Mutations in a minibinder against a Gemmataceae sigma-70 domain protein

Target, an RNA polymerase sigma-70 domain-containing protein from Gemmataceae: MSFLGADMSRMKLPSMGEIHRLGRLEPRQRAVLKLRTGCAPLNAEELAFVIPERREEAAVVRPRTLQEVGNLLGLTRERIRQIQDSALRTLEQEEEEAVVRRRGRRKVSR

Starting minibinder, 77 residues: SEEELEEEYYRALDALDQEMVRKLRAGRATVREFRAFSKALMEAREVIERMSPRERRRALREAIRILRRDLRELKAS

Backbone model:
């Protein structure tokens, strides 16, 4: 089994537009993605999902494993993975909609 | 033992997962690519979990080898 089957050495850089869409996610989804990636600190709404005694630890901005995020939120690794997948699906759908909107104009032969 | 093999498998998974997270954060992977990768890892885990104990041990050894190879290739990119 070859993971992905694609040439991983040529993965494209994500655009800043993809990152900006975190605001459309539910607060728990944003917390999970931020804790996973370390892309930005949690705001107060997001921090509320972290168990109280671990909030100082969660304030450190860094990438984390699914298990580490689960420890911070008091959820299992699998539950964190599910939340992450739902968040990523939302972001992927928004990107697909943006592409469709750009293509929505019927091409005139050029 | 099977427990030791499973721990080794989860460590290999976490290492590859962390490298993918690093790529996503650095802008070297798209959200679409990261999601597809995460789903492939989950699907492979589910297949292994449904195997008989004998088959599972063989599959875990092979999966560990593949994950380590993929990690090396991903780090080289």
């Amino acid at each position: 089994m070859s993971f992905l089957g694609a040439d991983m050495s040529r993965m494209k850089l994500p655009s800043m537009g993809e990152i900006h869409r975190l605001g459309r996610l539910e607060p728990r989804q944003r917390a999970v993605l931020k804790l996973r990636t370390g892309c930005a600190p949690l705001n107060a709404e997001e921090l509320a999902f972290v168990i109280p005694e671990r909030r100082e630890e969660a304030a450190v901005v860094r990438p984390r494993t699914l298990q580490e995020v689960g420890n911070l939120l008091g959820l299992t690794r699998e539950r964190i993975r599910q939340i992450q997948d739902s968040a990523l699906r939302t972001l992927e759908q928004e990107e697909e909609e943006a592409v469709v909107r750009r293509r929505g104009r019927r091409k005139v032969s050029r | 033992s099977e427990e030791e093999l499973e721990e080794e498998y989860y460590r290999a998974l976490d290492a590859l997962d962390q490298e993918m997270v690093r790529k996503l954060r650095a802008g070297r992977a798209t959200v679409r690519e990261f999601r597809a990768f995460s789903k492939a890892l989950m699907e492979a885990r589910e297949v292994i979990e449904r195997m008989s104990p004998r088959e599972r041990r063989r599959a875990l050894r092979e999966a560990i080898r593949i994950l380590r190879r993929d990690l090396r290739e991903l780090k080289a990119s």

The site on the target combined arginine-rich surfaces with exposed hydrophobic side chains. On the binder's first helix, Asp14 and Asp17 formed salt bridges with target Arg77 and Arg36, respectively, while Gln18, Val21 and Arg25 lay along target Arg36, Thr37, Gly38 and Thr65. On the second helix, Val31, Phe34 and Arg35 gathered around target Leu88, and Arg35 also paired with target Asp85 and Glu92. Further along, binder Phe37 rested against target Leu4, and binder Met42 against target Arg81.

All structures and binding outcomes described here were computed, and none was measured. Every mutation was made in the binder, on the current lead, which at first was the starting design.

Mutant 1. E33Q ranked about level with the starting design and was not kept. Glu33, on the binder's second helix, had no stable contact with the target, whereas Gln33 lay against target Met11. Removing the charge while keeping the length of the side chain was tolerated, but the new contact brought no evident benefit.

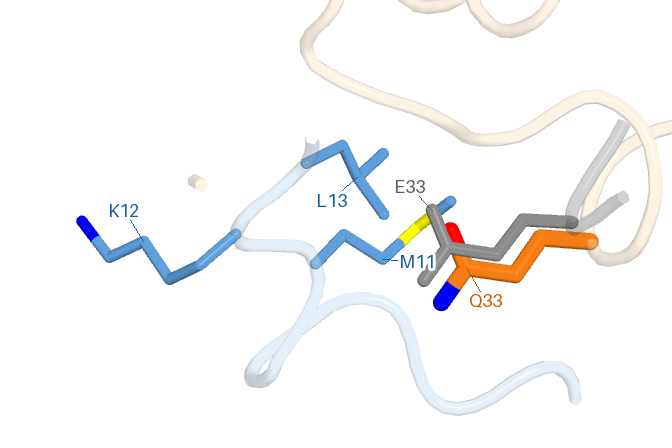
E33Q near target Met11, Lys12 and Leu13, with the old side chain in gray, the new one in orange and target residues in blue. Here and below, any dashes link polar atoms that lie close in one sampled model; the text counts only contacts that most of the models share.

Mutant 2. D14F underperformed the current lead in silico. Binder Asp14 had formed a salt bridge with target Arg77, which a phenyl ring cannot do. The mutant could not be placed reliably on the target, so its contacts were unknown. The lost charge, the added bulk or both may have been responsible.

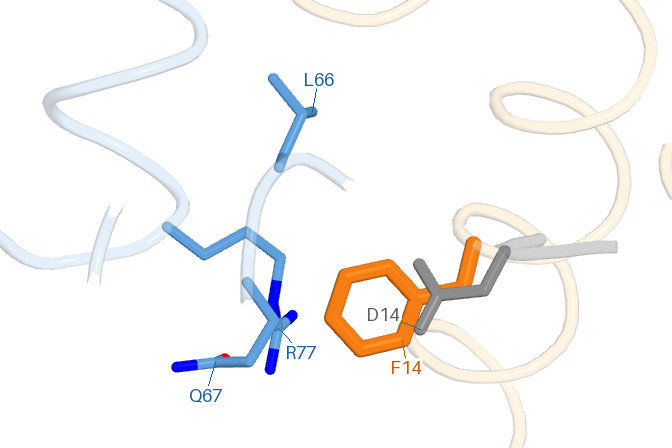
D14F with target Leu66, Gln67 and Arg77.

Mutant 3. D17N+L41K+R45Q ranked lower than the current lead, and no dependable binding arrangement emerged. Of the mutated binder residues, only Asp17 had held a steady contact, its salt bridge with target Arg36. Neutralizing it was a plausible cause, although the mutations at 41 and 45 also altered the charges along the second helix.

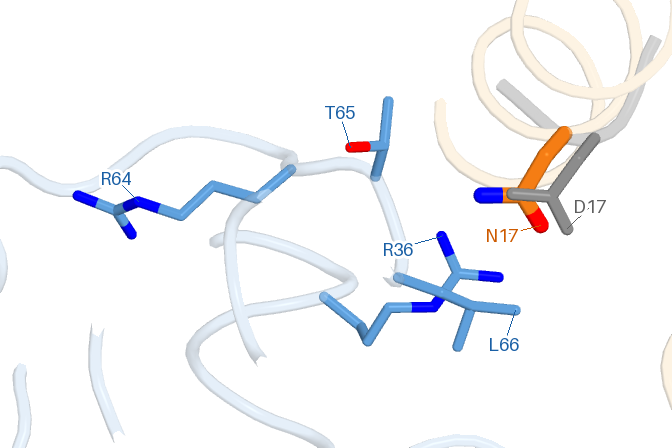
D17N overlaid on the earlier design's pose, with target Arg36, Arg64, Thr65 and Leu66.

Mutant 4. D14E+A29Q+D70L was predicted to bind more weakly than the current lead. Glutamate kept the charge that binder Asp14 had offered to target Arg77, but carried it one methylene further out. Binder Ala29, in a loop, and Asp70, on the third helix, had lacked stable partners on the target. With the mutant's placement uncertain, the loss could not be traced to any one mutation.

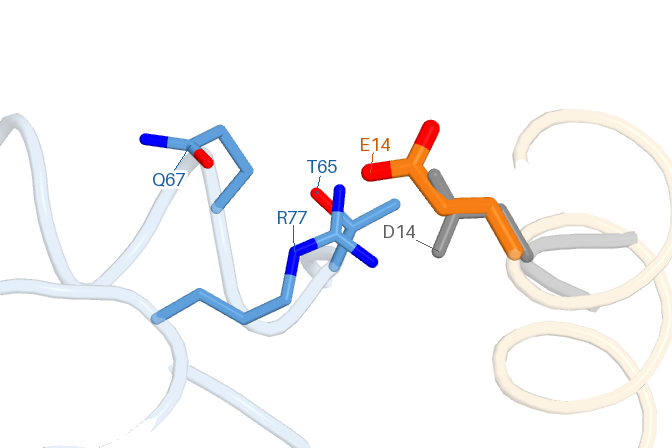
D14E superimposed on the earlier design's pose, beside target Thr65, Gln67 and Arg77.

Mutant 5. D17Q ranked worse than the current lead. Glutamine can form hydrogen bonds, but it is longer than aspartate and lacks the charge that had paired binder Asp17 with target Arg36. This mutation alone left the complex poorly defined, which suggested that the salt bridge helped to position the first helix.

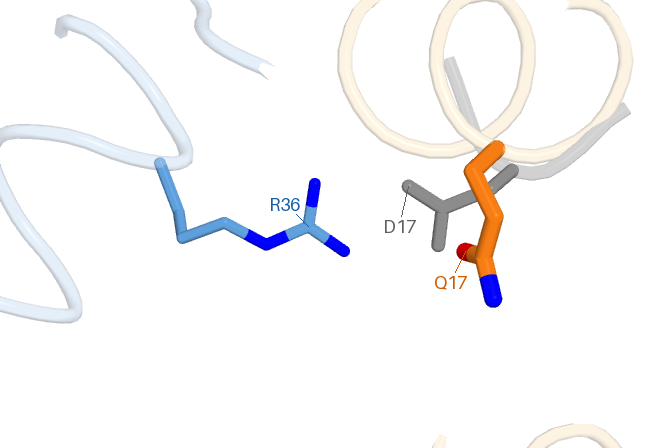
D17Q laid onto the earlier design's pose, next to target Arg36.

Mutant 6. T30F+V31L+F37Y was expected to be a weaker binder than the current lead. Binder Thr30 had only grazed target Leu13, while Val31 and Phe37 had made hydrophobic contacts with target Leu88 and Leu4. Each replacement was larger, and tyrosine brought a hydroxyl to a nonpolar contact. Crowding was a possible explanation, but there was no trustworthy structure of the complex in which to check it.

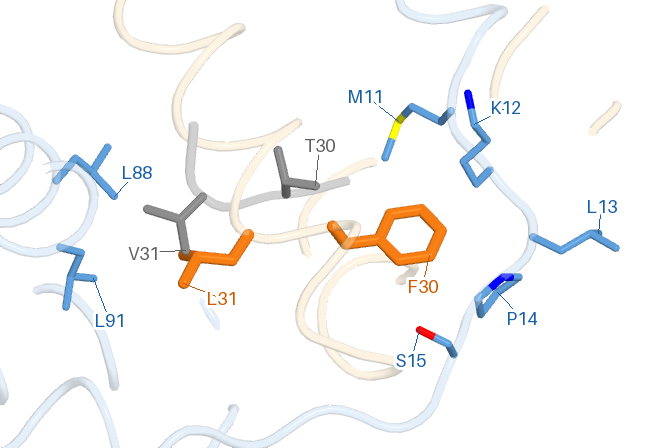
V31L and T30F with target Met11 through Ser15, Leu88 and Leu91.

Mutant 7. D70N left the ranking essentially unchanged and was not carried forward. Asp70 on the binder's third helix had made no lasting contact, whereas Asn70 leaned against target Leu4. Elsewhere, binder Arg32 gained a contact with target Glu92. A neutral amide may sit more easily than a carboxylate beside leucine, but any such advantage was too small to show.

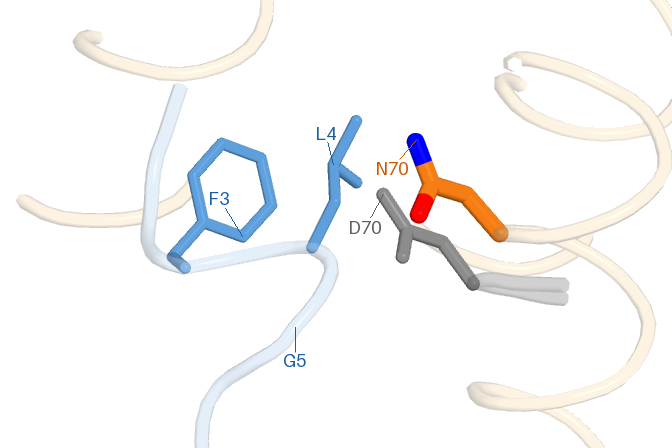
D70N beside target Phe3, Leu4 and Gly5.

Mutant 8. With G27A, the design ranked lower than the current lead and had no well-defined position on the target. Binder Gly27 had made no steady target contact, so contacts did not explain the result. Glycine allows backbone angles that are unfavorable for alanine, and the loop between the first two helices may have needed them.

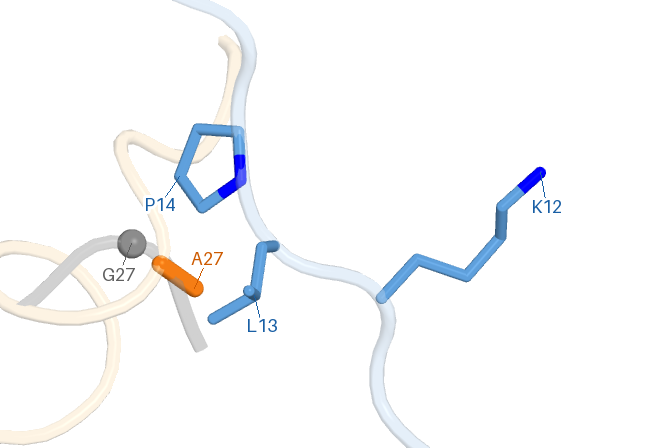
G27A overlaid on the earlier design's pose, near target Lys12, Leu13 and Pro14.

Mutant 9. V21Q was predicted to bind more weakly than the current lead. Binder Val21 had nestled against target Arg36 and Thr37, one helical turn from binder Asp17. The mutant gave no reliable complex. A compact, nonpolar side chain probably fitted this spot better than the longer, polar glutamine.

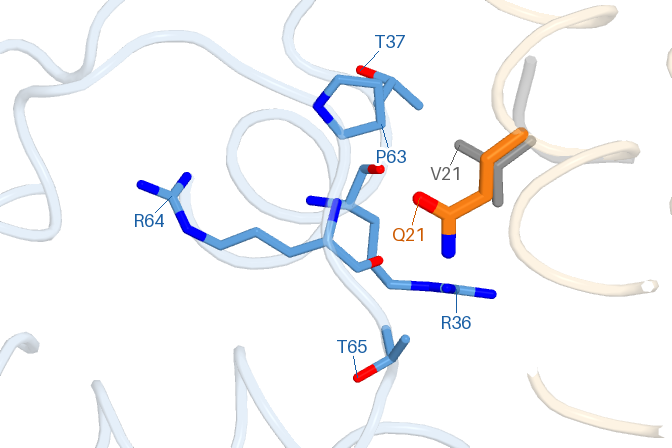
V21Q placed on the earlier design's pose, with target Arg36, Thr37 and Pro63 through Thr65.

Mutant 10. E33Q+L41F+D70H underperformed the current lead in silico, and its binding mode was unresolved. None of the original binder residues had touched the target consistently, so no lost contact accounted for this. E33Q had been neutral alone, which pointed toward L41F, D70H or the combination.

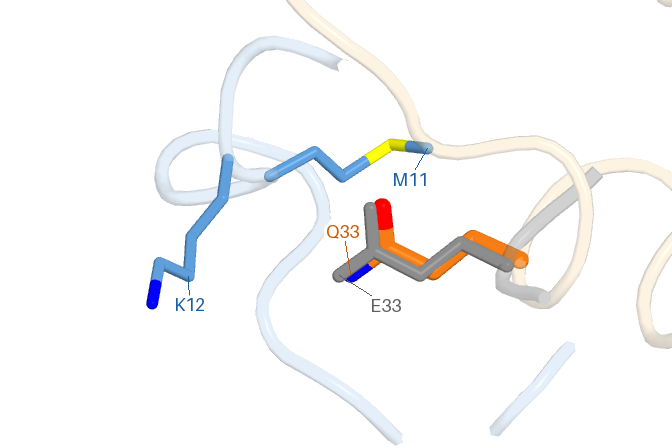
E33Q superimposed on the earlier design's pose, beside target Met11 and Lys12.

Mutant 11. R25W+R28I+V31Y ranked worse than the current lead. Binder Arg25 had donated a hydrogen bond to the backbone of target Gly38, binder Val31 had sat against target Leu88, and Arg28 in the binder's loop had no regular partner. The mutant lost positive charge and gained large rings at both contacting positions. It could not be positioned with any certainty, and these effects could not be separated.

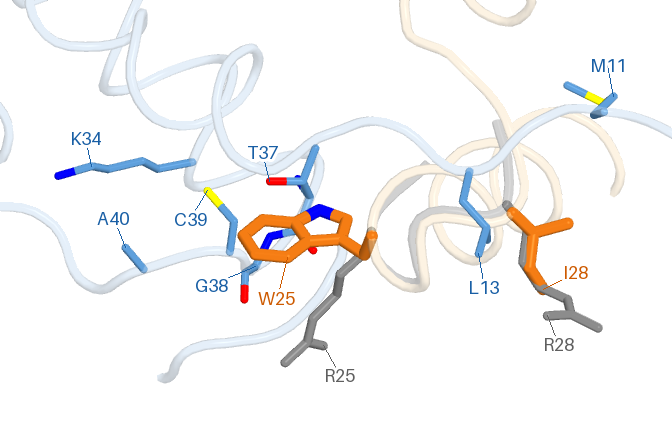
R25W and R28I laid onto the earlier design's pose, with target Met11, Leu13, Lys34 and Thr37 through Ala40.

Mutant 12. D17N, on its own, was expected to be a weaker binder than the current lead. Asparagine nearly matches aspartate in size and shape, so this was a close test of the charge facing target Arg36. As with glutamine, no settled complex resulted. Together the two amides supported the inference that binder position 17 needed its negative charge.

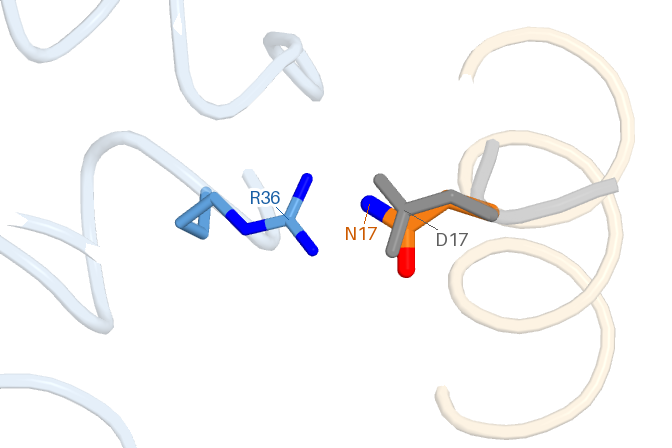
D17N overlaid on the earlier design's pose, next to target Arg36.

Mutant 13. D14G+V21Y+K39R ranked lower than the current lead, with no dependable placement. Glycine removed the binder's salt bridge to target Arg77 and may have loosened the first helix. Tyrosine put a large ring where binder Val21 had met target Arg36 and Thr37. K39R conserved the charge of a residue that had only brushed target Asp85, making it the least likely cause, though none was isolated.

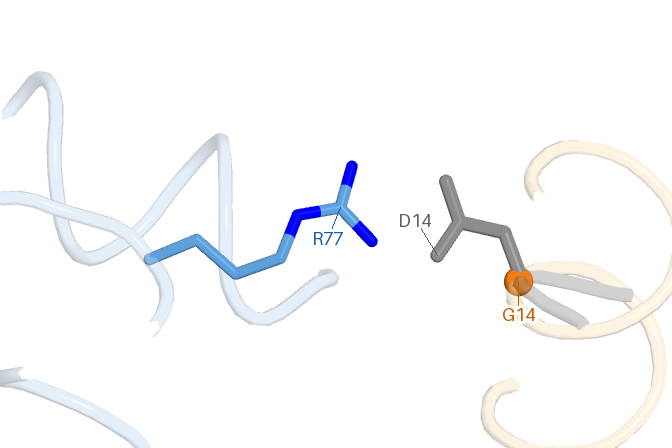
D14G placed on the earlier design's pose, beside target Arg77.

Mutant 14. L16F underperformed the current lead in silico. Binder Leu16 had no persistent target contact and the mutant's pose was uncertain, so the interface offered no direct explanation. The larger ring may have disturbed how the first helix fitted against the rest of the binder.

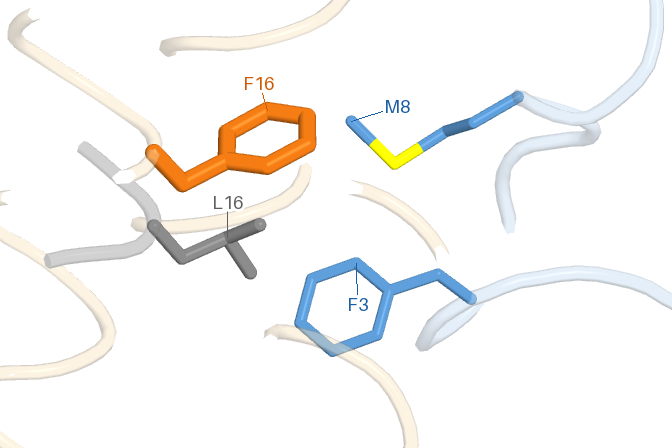
L16F with target Phe3 and Met8.

Mutant 15. D14E+Q18M+L67F ranked far higher than the starting design and became the current lead. Binder Gln18 had formed a hydrogen bond with target Arg36 and touched Thr65. Met18 gave up that bond and lay along the target loop of Pro63, Arg64 and Thr65, where a flexible, nonpolar side chain could suit the proline ring and the neighboring aliphatic atoms. Binder Glu14 lost the salt bridge with target Arg77 and only skimmed Thr65, while binder Phe67, like the leucine before it, had no steady contact. Elsewhere, binder Arg32 gained a contact with target Glu92, and binder Arg45 came near the like charge of target Arg77. The contacts made Met18 the most plausible source of the gain, but it was not tested alone.

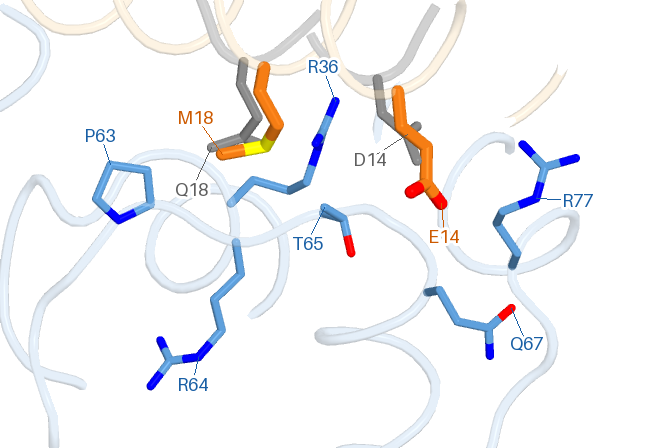
Q18M and D14E with target Arg36, Pro63, Arg64, Thr65, Gln67 and Arg77.

Mutant 16. E14L ranked on a par with the current lead and was not adopted. Binder Leu14 made fuller contact with target Thr65 than Glu14 had. That a hydrocarbon could replace the acid suggested that glutamate, unpaired with target Arg77, had been contributing little through its charge.

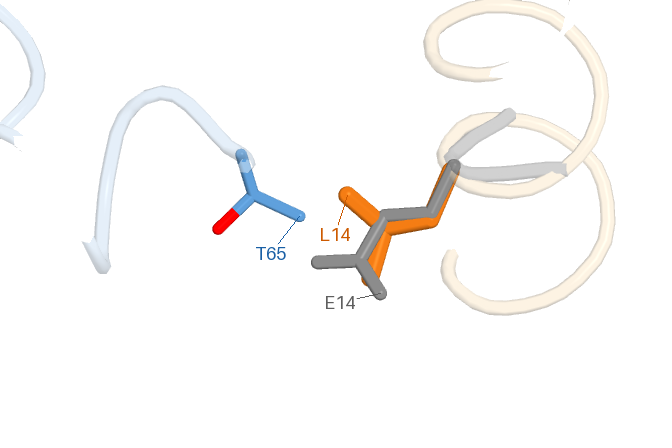
E14L beside target Thr65, with the old binder laid onto the new pose.

Mutant 17. E14D was predicted to bind more tightly than the current lead and replaced it, keeping Met18 and Phe67. The restored binder Asp14 regained its salt bridge with target Arg77 and also rested against Thr65, and binder Tyr10 came into contact with the same arginine. Binder Arg25 lost its packing against target Thr37 and Gly38, though it was hydrogen-bonded to their backbones, and binder Val31 lost contact with target Leu91. Since both acids carry the same charge, the shorter side chain probably placed its carboxylate better.

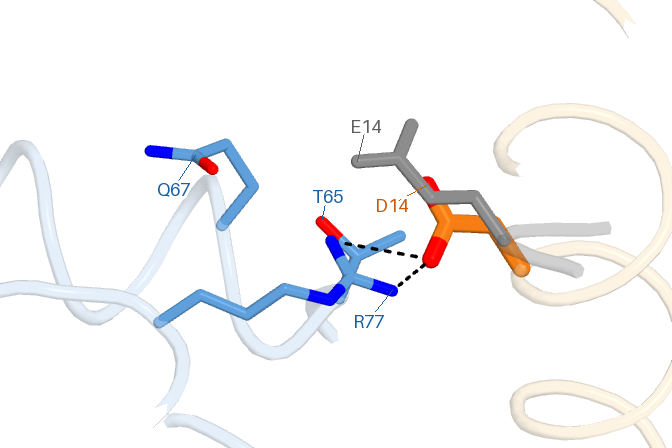
E14D with target Thr65, Gln67 and Arg77.

Mutant 18. R25Y made no appreciable difference to the ranking, so the current lead kept arginine. Binder Arg25 had hydrogen-bonded to the backbone of target Thr37 and Gly38. Tyr25 instead lay against target Thr37 and Cys39, and the binder shifted on the target. Ring packing may have roughly compensated for the lost hydrogen bonds.

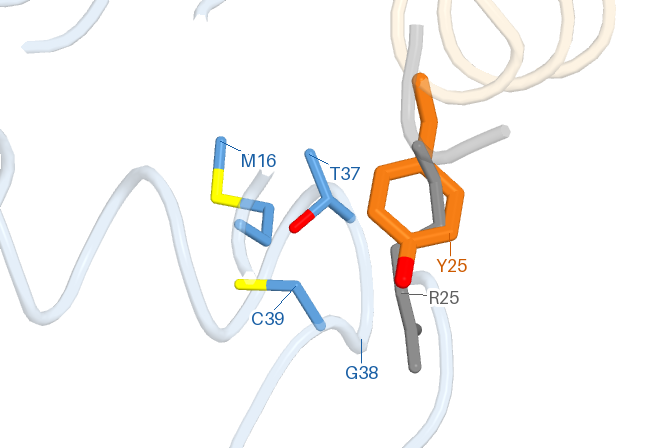
R25Y with target Met16, Thr37, Gly38 and Cys39.

Mutant 19. V31L+E33W+I66M ranked far worse than the current lead. Binder Val31 had contacted target Leu88 and Glu92, whereas Leu31 met Leu91 instead. Binder Glu33 had lightly touched target Asp7, Met8 and Arg10, and Trp33 settled against Met8 and Met11. At binder position 66, methionine kept the contact with target Phe3 but exchanged Met1 for Ser2, and binder Asp70 gained a contact with target Leu4. Moving position 31 away from target Leu88, or wedging tryptophan against the target's N-terminal segment, may have spoiled the fit, but the individual effects remained unknown.

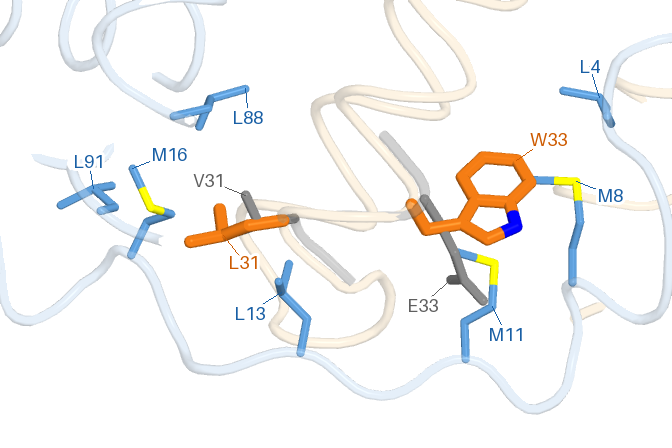
V31L and E33W with target Leu4, Met8, Met11, Leu13, Met16, Leu88 and Leu91.

The best design overall was mutant 17: SEEELEEEYYRALDALDMEMVRKLRAGRATVREFRAFSKALMEAREVIERMSPRERRRALREAIRIFRRDLRELKAS

It ranked far higher than the starting design and had a well-defined predicted interface. Because position 14 had returned to aspartate, it differed from the start only by Q18M+L67F. In this complex binder Phe67 did contact target Phe3, so either mutation, or both, could have supplied the gain.

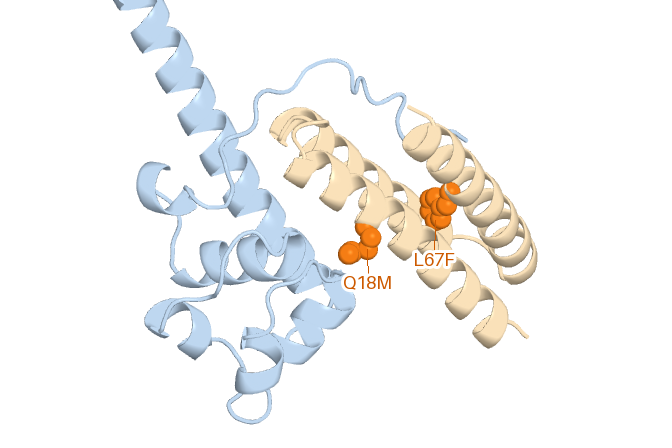
The whole final complex, with the target in pale blue, the binder in pale orange and the side chains that differ from the start as orange spheres.

Against this target, the predictions favored short acidic side chains on the binder's first helix, with Asp14 facing target Arg77 and Asp17 facing target Arg36. Beside them, they favored compact Val21 against target Arg36 and Thr37. They also favored the pairing of flexible, nonpolar Met18 along target Pro63 to Thr65 with aromatic Phe67 near target Phe3. Binder position 25 accepted either arginine's hydrogen bonds or tyrosine's packing.

The rest of the best interface was modelled but largely untested residue by residue. Hydrophobic Val31 and Phe34 of the binder covered target Leu88, binder Arg35 paired with target Asp85 and Glu92, and binder Arg32 with target Glu96. A nonpolar binder surface of Met20, Phe37, Ala40, Leu41, Ile66, Phe67 and Leu74 received the target's N-terminal Met1, Phe3, Leu4 and Met8.

The predictions disfavored neutral amides at binder positions 17 and 21, phenylalanine at 14 or 16, and alanine in place of the loop's Gly27. Every mutant with a larger residue at 31 also ranked lower, though always alongside other mutations. New contacts from Gln33 or Asn70 were tolerated but gave no predicted advantage.